# Shaping a nanobody against KefG

The target is the bacterial glutathione-regulated potassium-efflux system ancillary protein KefG: MSFVLVVFVHPAVRRSRLNRSLRDAVRDLEGVRVHDLYETYPDFFIDVAAEQAVLREAGALVVQHPIYWYSCPALLKEWFDLVWQQGFAFGPGERALAGKPWVSAVSTGSQPGAYHPEGLHRFTLEEILRPFEATARLCGMTWQDPFVTHDAVGVSAEVVREIGQAYRRRLEALRDALKGP

The starting binder is a 124-residue nanobody: QVQLVESGGGLVQAGGSLRLSCAASERISDLFAMGWFRQAPGKEREFVAAIYIGEGYTDYADSVKGRFTISRDNNKNTISLQMNSLKPEDTAVYYCAANRVRVYSKSKLDYEHWGQGTQVTVSS

Here is the predicted structure of the unmutated complex.
Amino acid sequence: MSFVLVVFVHPAVRRSRLNRSLRDAVRDLEGVRVHDLYETYPDFFIDVAAEQAVLREAGALVVQHPIYWYSCPALLKEWFDLVWQQGFAFGPGERALAGKPWVSAVSTGSQPGAYHPEGLHRFTLEEILRPFEATARLCGMTWQDPFVTHDAVGVSAEVVREIGQAYRRRLEALRDALKGP
Amino acid sequence: QVQLVESGGGLVQAGGSLRLSCAASERISDLFAMGWFRQAPGKEREFVAAIYIGEGYTDYADSVKGRFTISRDNNKNTISLQMNSLKPEDTAVYYCAANRVRVYSKSKLDYEHWGQGTQVTVSS
């Protein structure tokens, strides 16, 4: 009875209608569990054993966060540094995440063209997400196509809801793959 | 509901060219992204190319880069796929896809509108 774990990482969730809406769009899905890191560890005091226990139970991982400085919010990095230990996540030993799918669900305030050699950011989002892909592969996980949203100026509530429906479809597909033979 | 209709498929010799077209039932300037996917028998539908309608930014699968070109014509409400240097492994049903949401992705699951497809067959 495995489930999709959404590790939701947003230090200022009240200021992101899109990220809140995405989290809320999948919160009621059977077989999906949302784990809010900043709500759980506002002081960065991570319970490593508890985090490893939930990762063992999960059948798939969705890492949901905004792109901060071409990377992620600080607590996500701390969570990787403390929780994803040798013997648990990689190297000799348990390798508890091996075979599990990884989906990065990221948001950016820039248009797609900004992530191009001739654009503002010079690098594709694929290139920016490489450290996460490398982490997934080191741990024996299956890197999936990222879910990328471009939170441009003037996004209506209707558009936000439609993005949420797309996100829900991705998570339903991921959940349904866990139920295969 | 956006309706998408593909045309331009057919039989072509290896090394040849084809141009696919996709007509939309409404203004493509109201869409966020459009693209082409393909499905060979017994395989999953795979990404070929996409265009962000507002900016004209394009993206391609590695297997078609340098050979295929996606373009748009806002006045005709169409996108096109120019396919050059065709190979037998390009044989597939080609589908036009679109979304209104701000999700620009290579995943078929992120597109909500689909055409019925057009067959492309490349003979050796």

Numbering runs sequentially along each chain, without an antibody scheme. Every structure, and the effect of every swap, is inferred by computation rather than measured.

The site on KefG includes a strand, F147 to H150, with D145 just before it, and a helical face bearing V159, E162, I163, A166, R169 and R170. Target P112, G113 and E126 also contribute. The starting binder, our first baseline, sets CDR3 against the strand and helix, and CDR2 against the target's P112 region.

## 1. Y57->D

Y57->D is predicted to render the binder less potent at binding KefG. This CDR2 tyrosine rests against target P112, G113 and H116. With aspartate, the binder cannot be placed reliably, perhaps because a short, charged group cannot replace the ring's broad surface. Y57 stays.

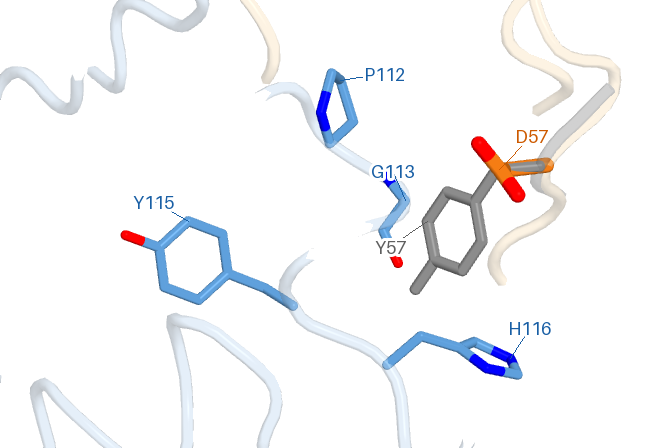
Y57->D, with the old side chain gray, the new one orange, and target P112, G113, Y115 and H116 blue. In every panel, a dashed line is a polar contact in that particular model; the text counts only contacts that most of the models share.

## 2. S107->D

Relative to the baseline, S107->D seems to strongly disfavor the modelled complex. The CDR3 serine only grazes target D145 and R170, and the mutant has no dependable docked position. Aspartate could in principle pair with R170, but repulsion from D145 may dominate. The swap is dropped.

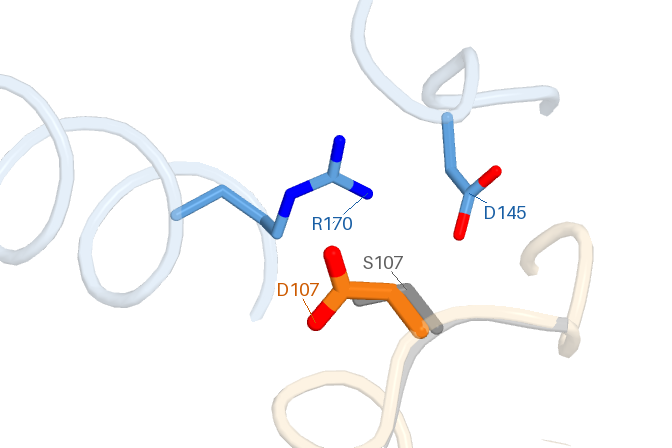
S107->D beside target D145 and R170.

## 3. E55->D + R100->S + K106->R

E55->D + R100->S + K106->R: essentially no change in predicted binding. In CDR2, the shorter D55 gives up contact with target Q111 and a hydrogen bond to the G113 backbone, merely brushing P112. In CDR3, S100 loses a faint contact with target E162, while R106 preserves lysine's salt bridge to target E126. The lost contacts may matter little, or the effects may cancel. The baseline stands.

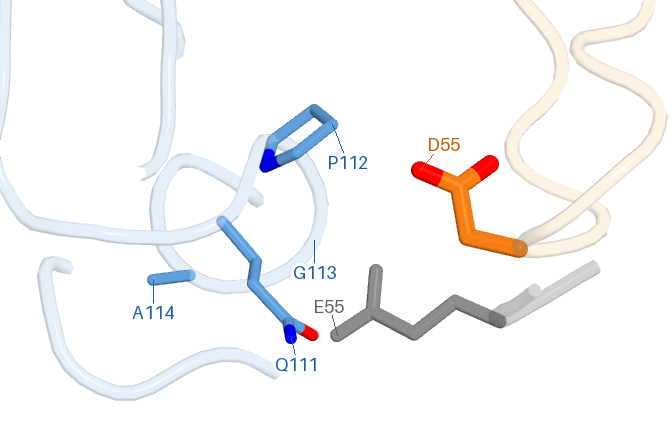
E55->D beside target Q111, P112, G113 and A114.

## 4. Y57->K

Y57->K is expected to make the binder far less potent. No trustworthy arrangement replaces tyrosine's packing against target P112, G113 and H116. Since both charges do poorly here, this patch probably prefers an uncharged ring. Y57 is retained.

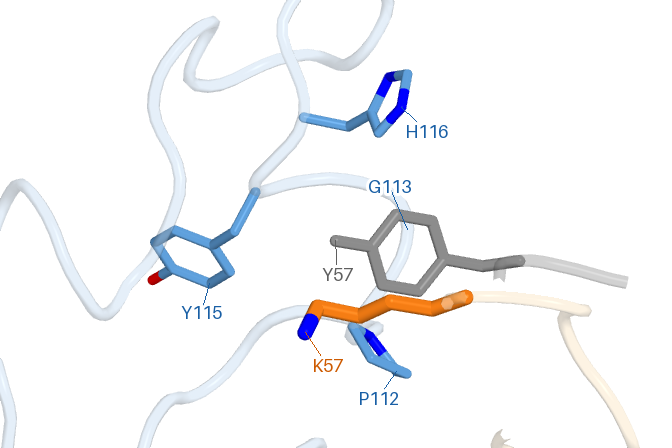
Y57->K beside target P112, G113, Y115 and H116.

## 5. V103->I + K106->R

Compared with the baseline, V103->I + K106->R is predicted to favor complex formation. Like valine, I103 in CDR3 lies against target F147 and I163, and its extra carbon may fill this hydrophobic patch more fully. R106 keeps the bridge to target E126 and adds contact with D145. Elsewhere, binder R102 gains contact with target I163, while binder F32 and Y52 leave target P112. Neither swap can be credited alone, and both enter the baseline.

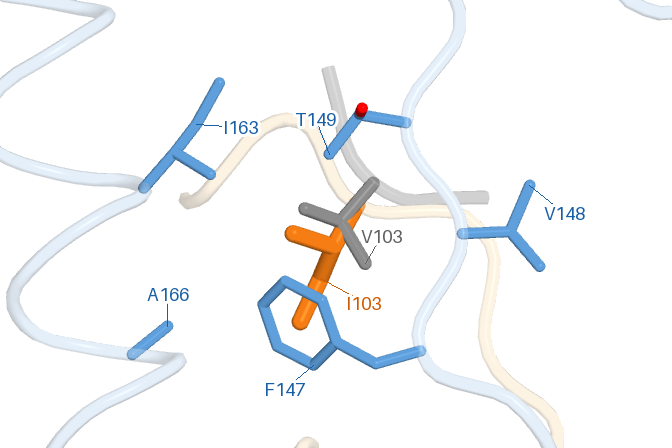
V103->I beside target F147, V148, T149, I163 and A166.

## 6. S107->A

S107->A: a worse predicted binder. Alanine settles against target D145, which serine only skimmed, but binder R102 loses its contact with target I163 and a hydrogen bond to the H150 backbone. A spot between charged residues may need a polar group, which alanine lacks. The baseline is unchanged.

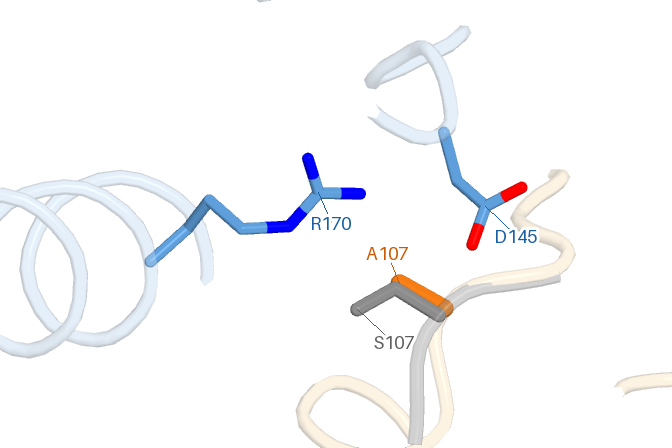
S107->A beside target D145 and R170.

## 7. V101->I

V101->I leaves the binder much less potent in the prediction. This CDR3 valine nestles against E162, I163 and A166 on the target helix, whereas the mutant finds no convincing fit. The space is plausibly too tight for another carbon, so even a conservative swap can be costly. V101 stays.

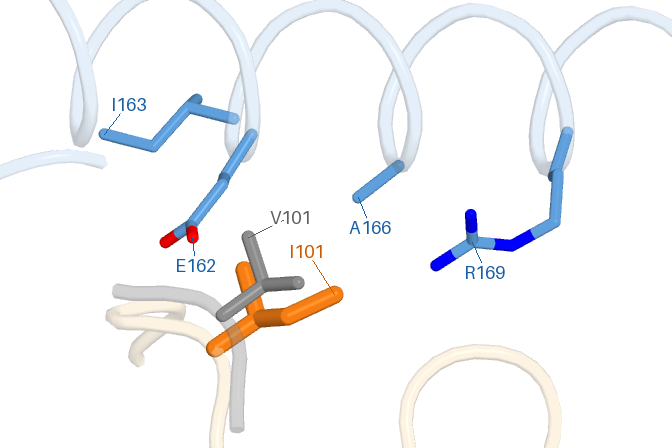
V101->I beside target E162, I163, A166 and R169.

## 8. E112->R

Against the baseline, E112->R appears to favor the computed complex. Binder E112, in CDR3, forms a salt bridge with target R169. Arginine instead lies against that residue, bringing like charges together, and some contacts with target H150 disappear. Arginines can stack, but these contacts do not readily explain the gain. R112 is carried forward.

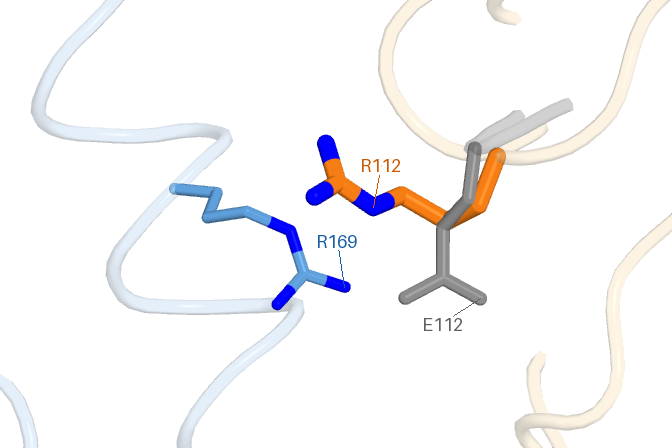
E112->R beside target R169.

## 9. S107->N

S107->N: a better binder, as modelled. In the current baseline, serine rests on target D145. Asparagine hydrogen-bonds to it and also reaches target R170, against which binder D110 now packs too. A neutral amide seems well suited to lying between opposite charges, offering more reach than serine without aspartate's repulsion. N107 joins the baseline.

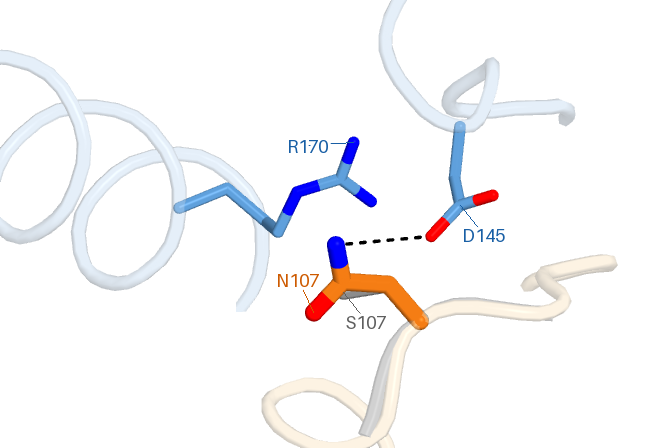
S107->N beside target D145 and R170.

## 10. I28->T

I28->T is predicted to weaken binding. Neither side chain at this CDR1 position makes lasting contact with KefG, so the interface offers no explanation. An effect on loop shape is possible. I28 is kept.

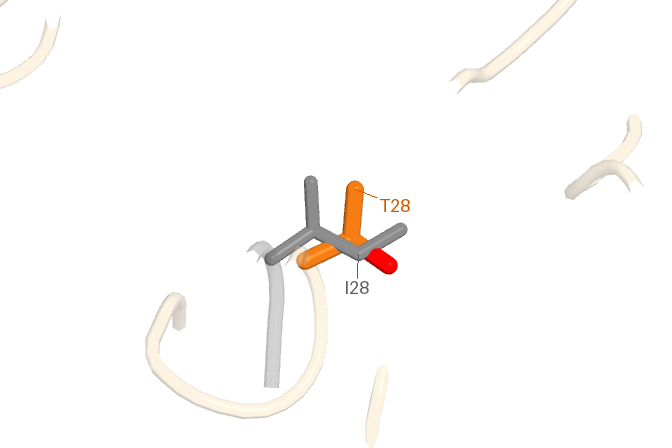
I28->T, with no target residue near enough to draw.

## 11. N107->D + R112->N

Relative to the baseline, N107->D + R112->N is computed to strongly disfavor complex formation. Binder N107 hydrogen-bonds to target D145 and binder R112 leans on target R169, but the mutant's placement is uncertain. Acid facing acid is a likely problem, as in mutant 2, though N112 may contribute. Both swaps are discarded.

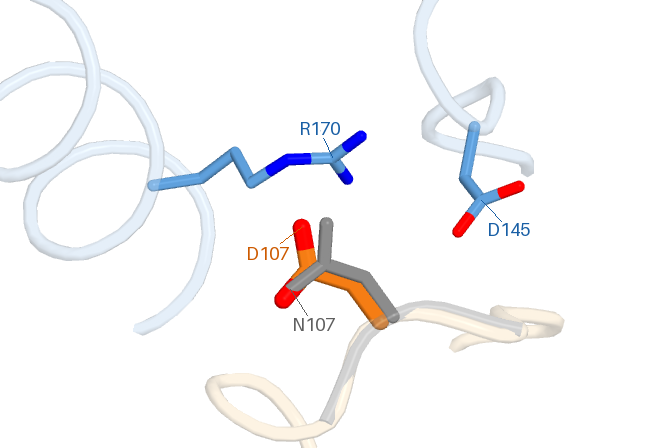
N107->D beside target D145 and R170.

## 12. I103->S

I103->S: a far worse predicted binder. Serine still meets target F147 but loses I163, and the salt bridge from binder framework K65 to target E126 disappears. Binder F32 and Y52 return to target P112, apparently without compensating. A small polar side chain probably cannot span the hydrophobic gap between strand and helix. I103 stays.

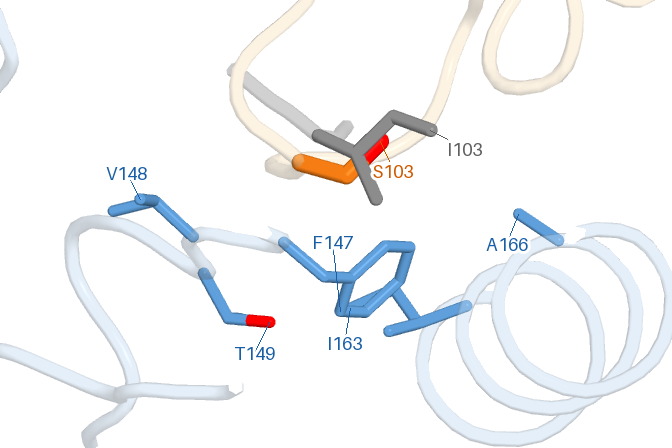
I103->S beside target F147, V148, T149, I163 and A166.

## 13. S105->H + N107->R

S105->H + N107->R is expected to render the binder far less potent. In the baseline, these CDR3 residues hydrogen-bond to target R170 and D145, respectively. The mutant yields no reliable complex. Either larger side chain could crowd the site, and arginine could repel target R170. Neither is kept.

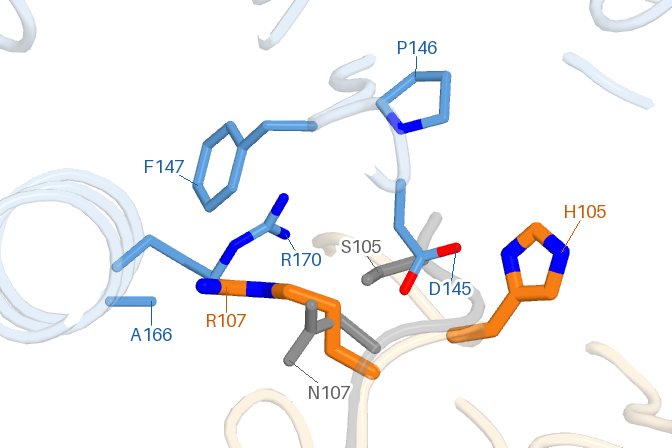
S105->H + N107->R, laid onto the baseline's pose, beside target D145, P146, F147, A166 and R170.

## 14. Y57->L + S105->H

Next to the baseline, Y57->L + S105->H seems to heavily disfavor the modelled complex. The binder shifts: L57 meets target P112 and H116, where tyrosine met G113. H105 loses serine's hydrogen bond to target R170 and only brushes E126. Histidine's presence in both this mutant and the previous one casts suspicion on it, but neither isolates it. The baseline holds.

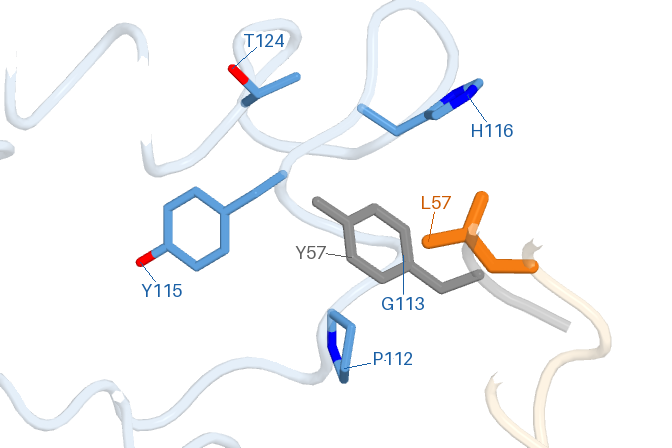
Y57->L beside target P112, G113, Y115, H116 and T124.

## 15. E55->D + G56->S + N99->L

E55->D + G56->S + N99->L: a better binder by prediction. D55, like the glutamate it replaces, just skims target Q111, P112 and G113. Binder positions 56 in CDR2 and 99 in CDR3 have no persistent target contact before or after. The contacts leave the gain unexplained, and all three swaps are carried forward together.

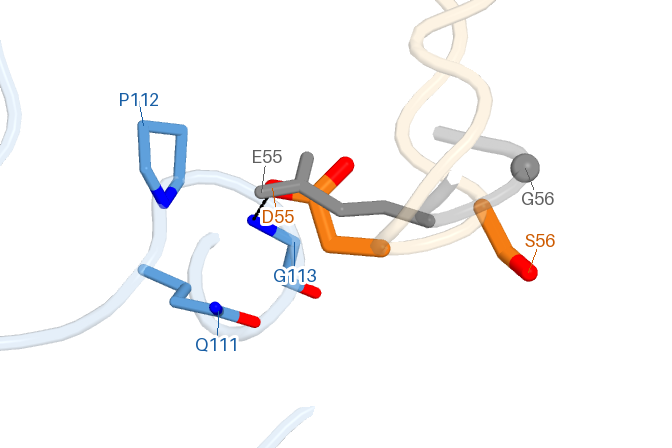
E55->D + G56->S beside target Q111, P112 and G113.

## 16. I103->T

I103->T makes the binder far less potent, as computed. Threonine keeps target F147 but loses I163, and binder K65 and R106 both lose their bridges to target E126. Threonine is about the size of the original valine, which reached both hydrophobic residues, so polarity is the likelier problem. I103 is retained.

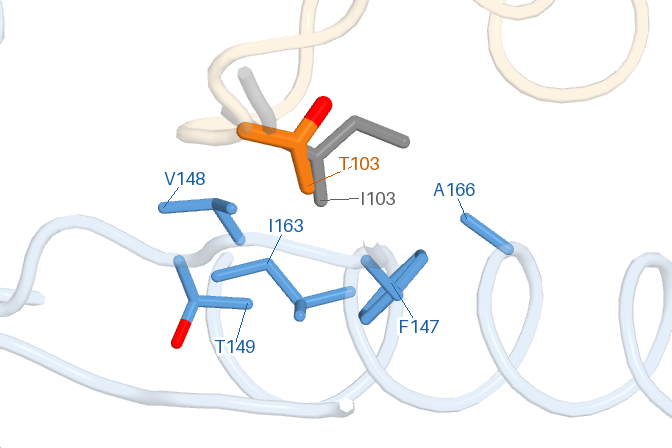
I103->T beside target F147, V148, T149, I163 and A166.

## What KefG wants from a binder

The best design is mutant 15, predicted to bind far better than the start and with a confidently modelled interface. It carries E55->D + G56->S + N99->L + V103->I + K106->R + S107->N + E112->R.

Its sequence is: QVQLVESGGGLVQAGGSLRLSCAASERISDLFAMGWFRQAPGKEREFVAAIYIGDSYTDYADSVKGRFTISRDNNKNTISLQMNSLKPEDTAVYYCAALRVRIYSRNKLDYRHWGQGTQVTVSS

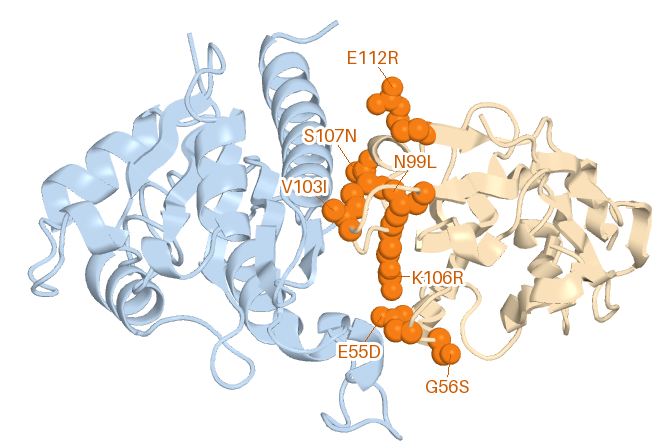
The final complex, with KefG pale blue, the binder pale orange, and side chains that differ from the start as orange spheres.

The predictions favor a closely fitted hydrophobic center in CDR3: valine at 101 against target E162 and I163, and isoleucine at 103 spanning target F147 and I163. Beside them, binder Y104 pairs backbone to backbone with target V148.

Around that center, they favor a neutral hydrogen-bonding asparagine at 107, facing target D145 and R170, and tyrosine at 57, covering target P112 and G113. Binder K65 and R106 supply positive partners for target E126, while binder L109 and D110 engage target R170 through packing and a salt bridge. Arginine at binder 112 and the combined swaps at 55, 56 and 99 are favored for unclear reasons.

On the binder, the predictions argue against charge at 57, isoleucine's extra bulk at 101, polar residues at 103, aspartate or alanine at 107, and threonine at 28. Histidine at 105 and arginine at 107 are also suspect, though seen only alongside other swaps.